The starting design was a 67-residue minibinder that laid two helices against a HEPN domain-containing protein from Terriglobia. The structures and binding effects described here were computed rather than measured, and they may be mistaken.

Target sequence: MAFADELLDLARRIASLDGVNPQQASLRRAVSTAYYALFHLAIGEATANWSQSELRPLLGRVFEHGKMKQACSRLLGGKSDIPPFEKRATPEDHLRAVAKAFVQAQEQREDADDADYDVAAPWSRGQVEAQIESVADAFRSWTAIRGRPDAQEFLVLLLGPKQRRGQA

Starting design: SKKRIKELKEEIRDLFIEVLSKRVSYQKLVESTGASPEIRKEYEDFIKSKEEQVDKLLIELKKELEK

In silico complex, binder last:
């Protein structure tokens, strides 16, 4: 089982950890874990053929989440209507689904991690489960296309934006 | 230092993107026309050289992060 799949499973377990009385700490951790599952799906694909496997986890730490979100936003081009999985007829449909999930998951992680405890709106379990399912849906789309050149080009676009001084 | 860590991350990122971009170009070549043994060896040598450069920088980054 790949590390990304383990993280997705962990997000599900954390979301249900507290039974009928979900705690905000658990729900916020589940949201951030779901994002990291998607992040490590991309890193795992990009490093799959790396010969020095013991250094691979450290390689993943050099990429910037904000630049990755920007790349996904550019791919979407302001069009966020994503058909259900069964109606994703083209590789572009699948890539747009992955890109939308990336943007949404990164924004949700920022809200879950950075929100002021005193003023932040509480997360419901339903919202967290919907977010986890959004990531699982993206995993299905990625799996459908992962071996294709356009999917591999997406990894270059996702991971390649140079950080420019003074721009977000 | 924090400045050195940022420099290492940027250099590693740039080299890794060279590796990924070359991988994509090679995949497209193989699928369209195939790759001769000479082209395959050039690709493998390029990837190995870049991966070795990245590995050296990752070792340095690891040491900087442990300070």
């Amino acid at each position: 089982m790949a590390f990304a799949d383990e993280l997705l499973d962990l997000a599900r377990r954390i979301a249900s950890l507290d039974g009928v009385n979900p705690q905000q700490a658990s729900l916020r951790r589940a949201v951030s874990t779901a994002y990291y599952a998607l992040f490590h799906l991309a890193i795992g694909e990009a490093t799959a053929n790396w010969s020095q496997s013991e250094l691979r986890p450290l390689l993943g730490r050099v990429f910037e989440h904000g630049k990755m979100k920007q790349a996904c936003s550019r791919l979407l081009g302001g069009k966020s209507d994503i058909p259900p999985f069964e109606k994703r007829a083209t590789p572009e449909d699948h890539l747009r689904a992955v890109a939308k999930a990336f943007v949404q998951a990164q924004e949700q992680r920022e809200d879950a991690d950075d929100a002021d405890y005193d003023v932040a709106a509480p997360w419901s379990r339903g919202q967290v489960e919907a977010q986890i399912e959004s990531v699982a849906d993206a995993f299905r789309s990625w799996t459908a296309i992962r071996g294709r050149p356009d999917a591999q080009e997406f990894l270059v676009l996702l991971l390649g934006p140079k950080q420019r001084r003074g721009q977000a | 230092s924090k400045k050195r860590i940022k420099e290492l991350k940027e250099e590693i990122r740039d080299l890794f993107i060279e590796v990924l971009s070359k991988r994509v170009s090679y995949q497209k070549l193989v699928e369209s026309t195939g790759a001769s043994p000479e082209i395959r060896k050039e690709y493998e040598d390029f990837i190995k050289s870049k991966e070795e450069q990245v590995d050296k920088l990752l070792i340095e980054l690891k040491k900087e992060l442990e300070k």

On the binder's first helix, F16 sat among target A46, T47, W50, L59 and F63. K9, I12 and R13 met the target around V62, while V24, K28 and E31 reached the target helix carrying P149, Q152 and E153. On the second helix, E51, V54 and D55 gathered around target W50, and L58 rested against target L55, L58 and L59.

Each variant was built on, and compared with, the best design so far, called the template. Mutations and residues not marked as the target's belong to the binder.

## Variant 1: V24R+L58K

V24R+L58K was predicted to render the binder far less sticky toward the target. V24, on the first helix, had touched target Q152 and E153, and L58, on the second, had sat among target leucines. The variant could not be placed reliably, so its contacts are unknown. Burying a charge among leucines is usually costly, but either mutation could have been responsible.

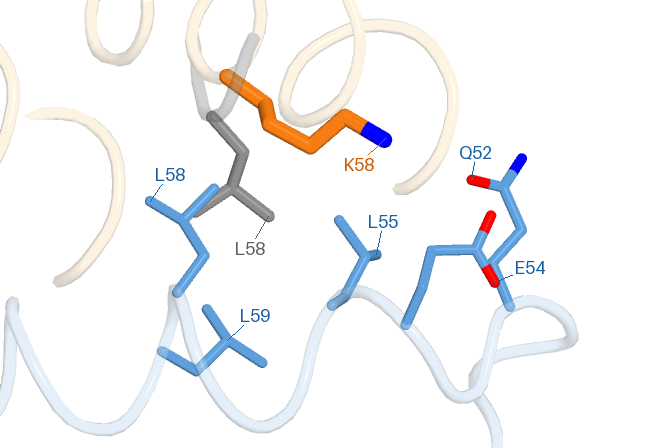
L58K near target L55, L58 and L59, with the old side chain in gray, the new one in orange and target residues in blue. Each close-up shows one of several predicted models, with close polar atoms joined by dashes; the discussion ignores those that don't recur across predictions.

## Variant 2: I12F+L61V

In the I12F+L61V variant, predicted recognition of the target was poorer. I12 had touched only target V62, whereas the larger F12 also reached target L55, L58 and L59. The shorter V61 lost its hold on target L58, and R13 and F16 left target F63. The added hydrophobic contact may have come at the expense of the neighbors' fit.

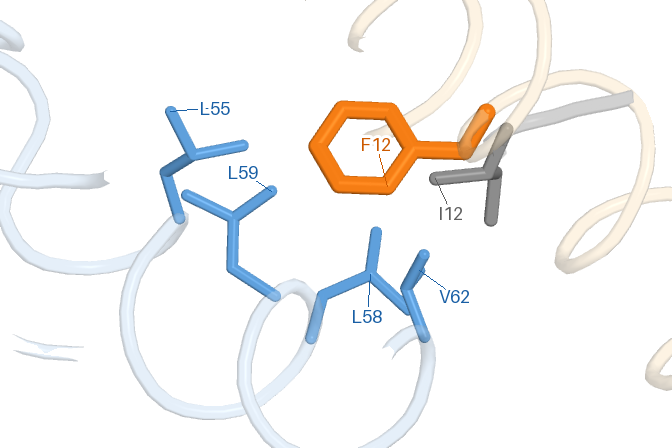
I12F with target L55, L58, L59 and V62.

## Variant 3: R13S

R13S brought essentially no change in predicted affinity. On the first helix, R13 had formed a salt bridge with target E64, hydrogen-bonded to the backbone of target V62 and leaned on target F63. Serine only grazed those last two residues. The arginine's bonds apparently added little, perhaps because water competes well for such partners.

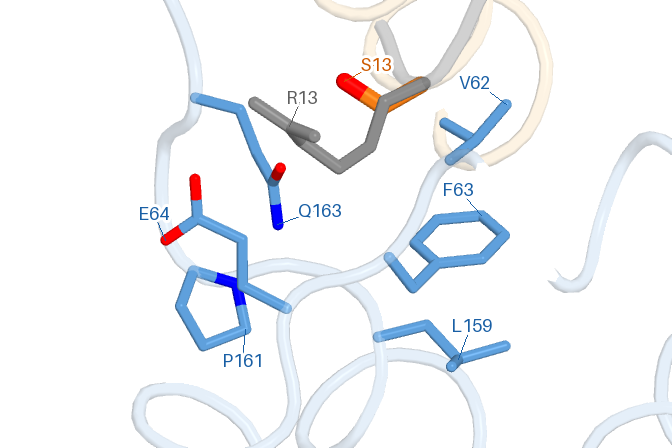
R13S with target V62, F63 and E64.

## Variant 4: E51K+V54K

E51K+V54K made the binder less sticky toward the target in the model. Both lysines still touched target W50 and found backbone hydrogen bonds, K51 to target N49 and K54 to target W50. However, the bond from E51 to target S51 disappeared, as did that from D55 to target W50. The new bonds seem to have been poor substitutes.

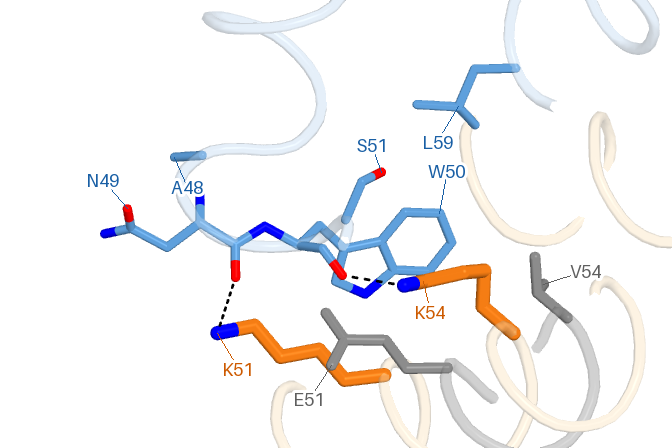
E51K+V54K with target N49, W50 and S51.

## Variant 5: L20Q+K28W

In the L20Q+K28W variant, predicted recognition was far better, and it became the template. L20, midway along the first helix, had simply rested against target A46. Q20 hydrogen-bonded to that residue's backbone and to target N49, plausibly because an amide can satisfy polar groups that leucine can only cover. R23 shifted its backbone bond from target A46 to N49, and E51 gained one to target S51.

W28 gave up the salt bridge to target E153 and lay against target P149 and D150. This variant alone could not divide the credit between the mutations.

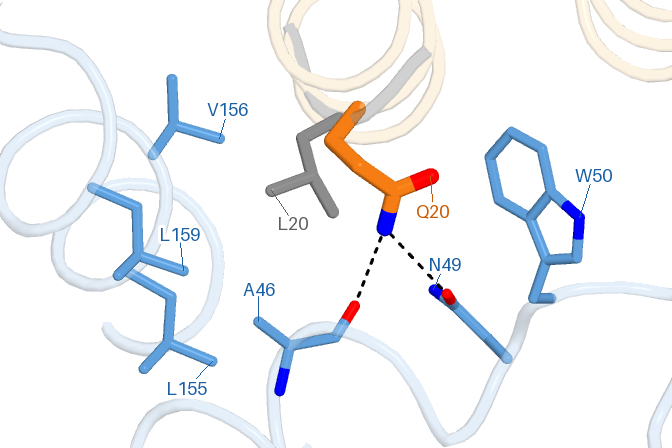
L20Q with target A46, N49 and W50.

## Variant 6: R23Q+W28E

R23Q+W28E left predicted affinity about the same, and the template was kept. Q23 no longer reached the backbone of target N49, and E28 kept contact with target P149 but not D150. Q20 also lost its bond to target N49. Unless the mutations offset each other, neither the arginine nor the tryptophan was contributing much.

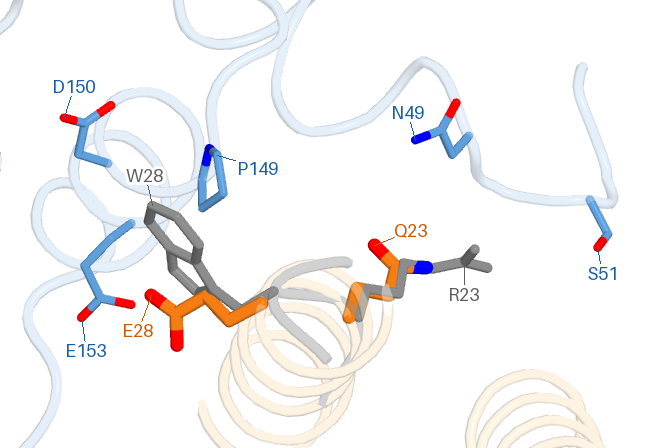
R23Q+W28E with target N49, P149, D150 and E153.

## Variant 7: R23T+L58K

R23T+L58K was predicted to leave the binder less sticky. T23 touched target N49 without the arginine's hydrogen bond. K58 retained contact with target L58 but lost target L55 and L59. Since the bond from position 23 had seemed dispensable in variant 6, the likelier cause was a charged side chain in the leucine patch.

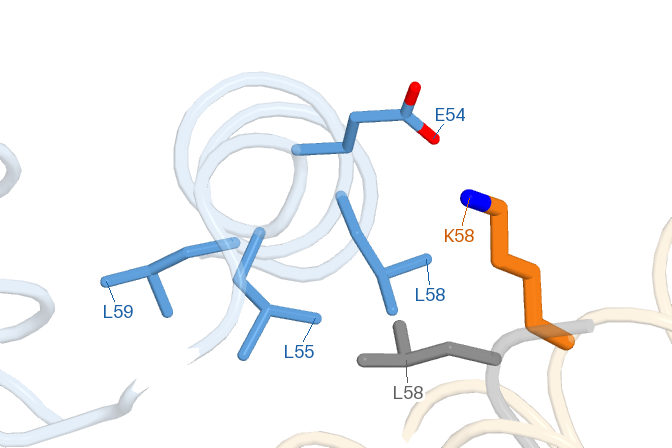
L58K with target L55, L58 and L59.

## Variant 8: R13Y

In the R13Y variant, modelled recognition was poorer. Tyrosine left target V62 and spread over target F63, L159, G160 and R164, bonding to the backbone of target L159. These broader contacts do not explain the loss, although a rigid ring may fit less comfortably here than a flexible or small side chain.

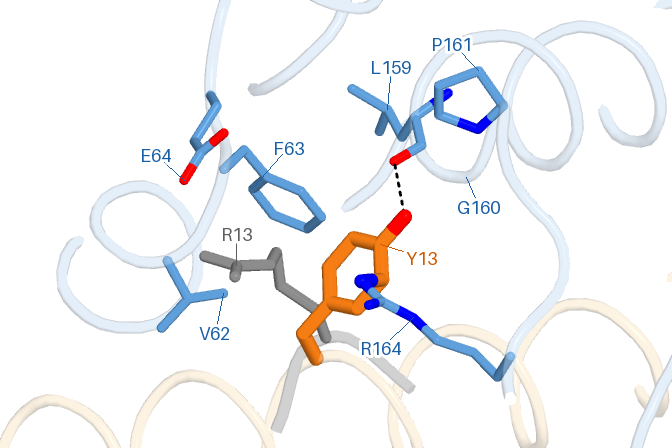
R13Y with target V62, F63, L159, G160 and R164.

## Variant 9: R13A

R13A produced no appreciable change in computed affinity. Alanine still touched target V62, but gave up the hydrogen bond to its backbone and the contact with target F63. As with serine, shortening this side chain cost little, suggesting that position 13 was not an anchor.

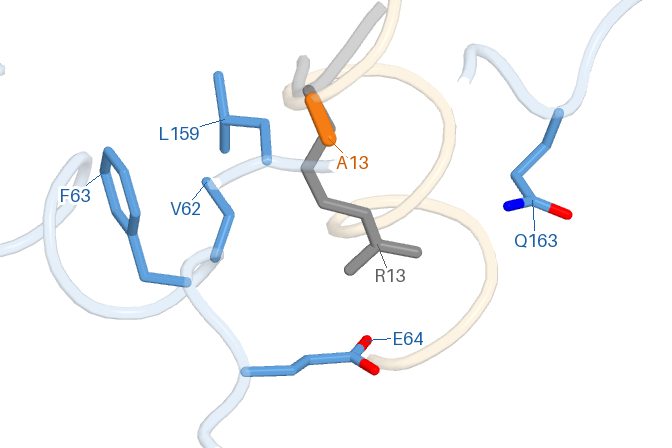
R13A with target V62 and F63.

## Variant 10: Q27W

Q27W left the binder about as sticky as before in the prediction, and was not carried forward. Q27, on the first helix, had hydrogen-bonded to the backbone of target G147 and touched target P149. Tryptophan lost the bond but covered target G147, R148, P149 and Q152. The extra surface may have just repaid the lost polar contact.

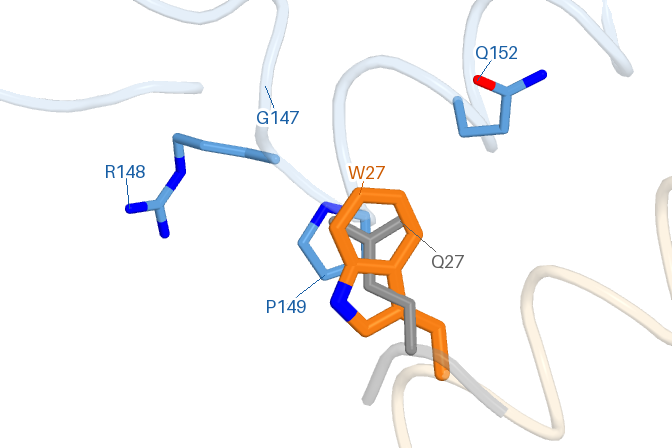
Q27W with target G147, R148, P149 and Q152.

## Variant 11: V54Y

In the V54Y variant, predicted recognition was far poorer. V54 had sat against target W50, and tyrosine kept that contact while extending to target L59. Around it, hydrogen bonds vanished between Q20 and target N49, E51 and the backbone of target S51, and D55 and target W50. The ring was probably too bulky, disturbing the fit of both helices around this target loop.

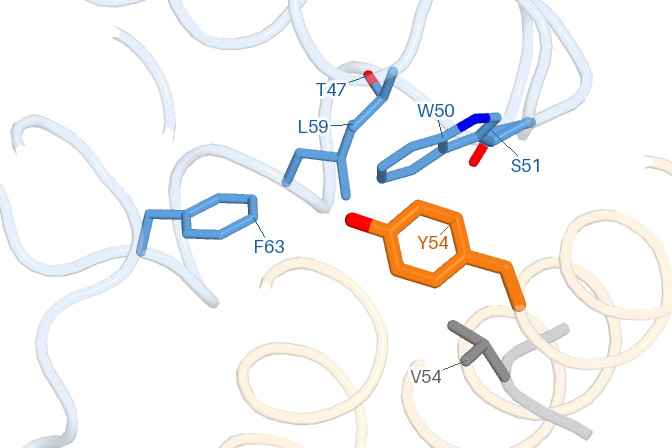
V54Y with target W50, S51 and L59.

## Variant 12: E51L+L58V

E51L+L58V caused a large loss in predicted affinity. L51 still touched target W50, but its hydrocarbon side chain could not replace the glutamate's bonds to target S51. The shorter V58 lost target L59 and picked up target W50. Q20 and R23 also lost their bonds to target N49. Either mutation, or both, could have loosened the interface.

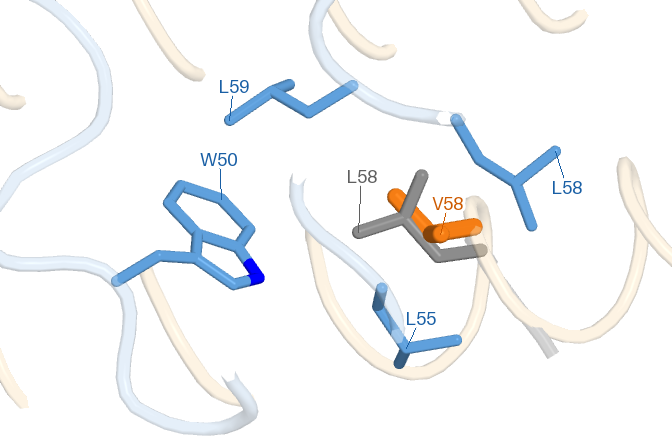
L58V with target W50, L55, L58 and L59.

## Variant 13: W28K

W28K was predicted to make the binder stickier, and this variant became the template. Restoring the original lysine kept the contact with target P149 and traded that with target D150 for the salt bridge to target E153, which probably explains the gain. Only L20Q now separated the template from the starting design, so the improvement in variant 5 could be credited to the glutamine.

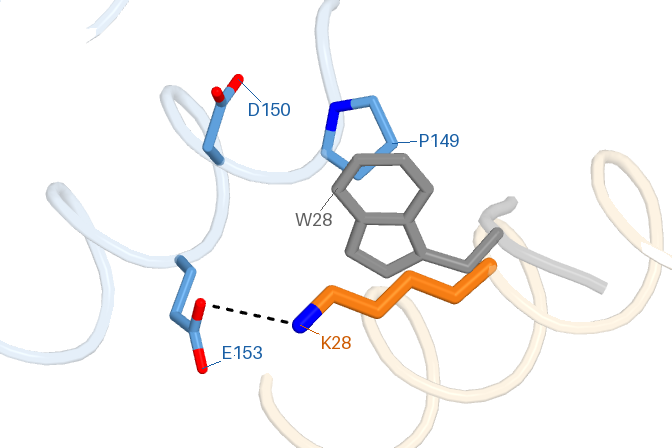
W28K with target P149, D150 and E153.

## Variant 14: F16Y

In the F16Y variant, predicted recognition was intact but no better, so F16 stayed. Tyrosine kept the ring's contacts with target W50, L59, F63 and L159, lost target T47 and hydrogen-bonded to the backbone of target A46. The pocket seemed to accept a hydroxyl, whose new bond may only have offset the cost of leaving water.

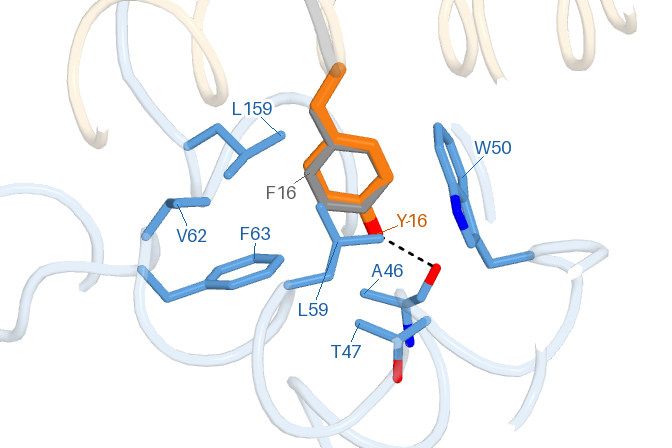
F16Y with target A46, T47, W50, L59, F63 and L159.

## Variant 15: D14E+E51L

D14E+E51L brought a large drop in computed affinity. D14, on the first helix, had touched target K162 and bonded to the backbone of target Q163, whereas E14 only brushed target K162. L51 again lost the bonds to target S51. With two large losses sharing E51L, suspicion fell on that mutation, although it was never tested alone.

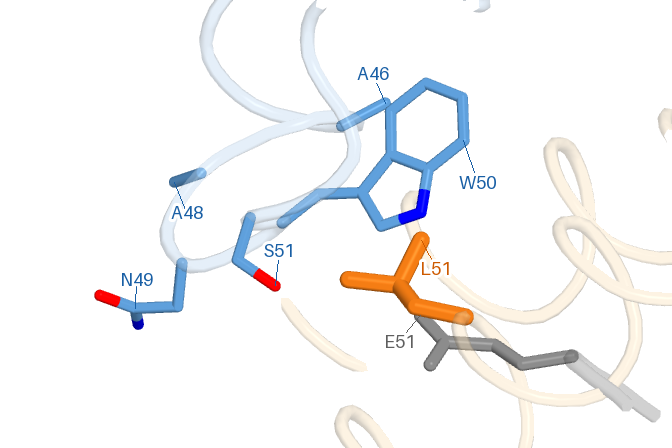
E51L with target N49, W50 and S51.

## Variant 16: E51Y+L61M

E51Y+L61M was predicted to render the binder far less sticky. Y51 lay against target N49 and W50 without bonding to target S51, and Q20 lost its bond to target N49. M61 reached target L58 and V62, where leucine had made only glancing contact. Losing the glutamate's bonds again seemed the likelier cause, though the methionine could not be excluded.

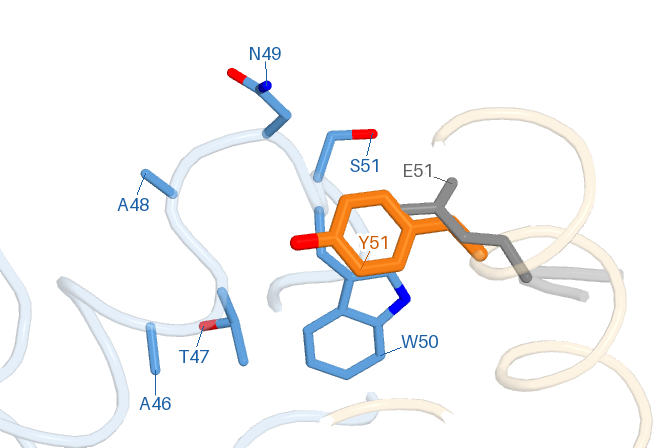
E51Y with target N49, W50 and S51.

## The resulting design

The best design overall was variant 13, which differed from the start only by L20Q. Its predicted binding was far better, and its interface was modelled with confidence.

Final design: SKKRIKELKEEIRDLFIEVQSKRVSYQKLVESTGASPEIRKEYEDFIKSKEEQVDKLLIELKKELEK

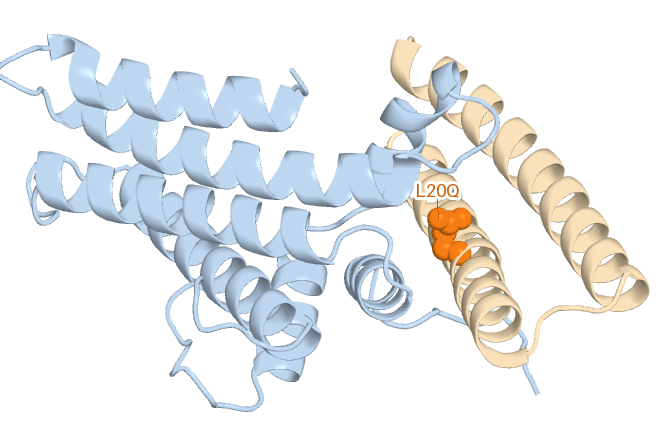
The final complex, with the target in pale blue, the binder in pale orange and the side chain changed from the start, Q20, as orange spheres.

## What this target wants

The predictions favored a hydrophobic core with well-placed polar contacts around the target's N49–S51 loop. The clearest preferences were glutamine over leucine at position 20, bonding to target A46 and N49, and lysine over tryptophan at 28, pairing with target E153. Glutamate at 51, bonding to target S51, also appeared important: every variant replacing it fared worse, though each carried a second mutation.

In the core, the predictions supported an aromatic ring at 16, either phenylalanine or tyrosine, and a compact valine at 54 beside target W50. Leucine at 58 seemed best suited to the target's leucine patch, again judging from paired mutations. Positions 13, 23 and 27 looked more forgiving.

The predictions argued against tyrosine at 13 or 54 and, less directly, against lysine at 58 or removing the glutamate at 51. Larger side chains often touched more of the target without improving predicted binding, so the fit around target W50 appeared to matter more than added surface.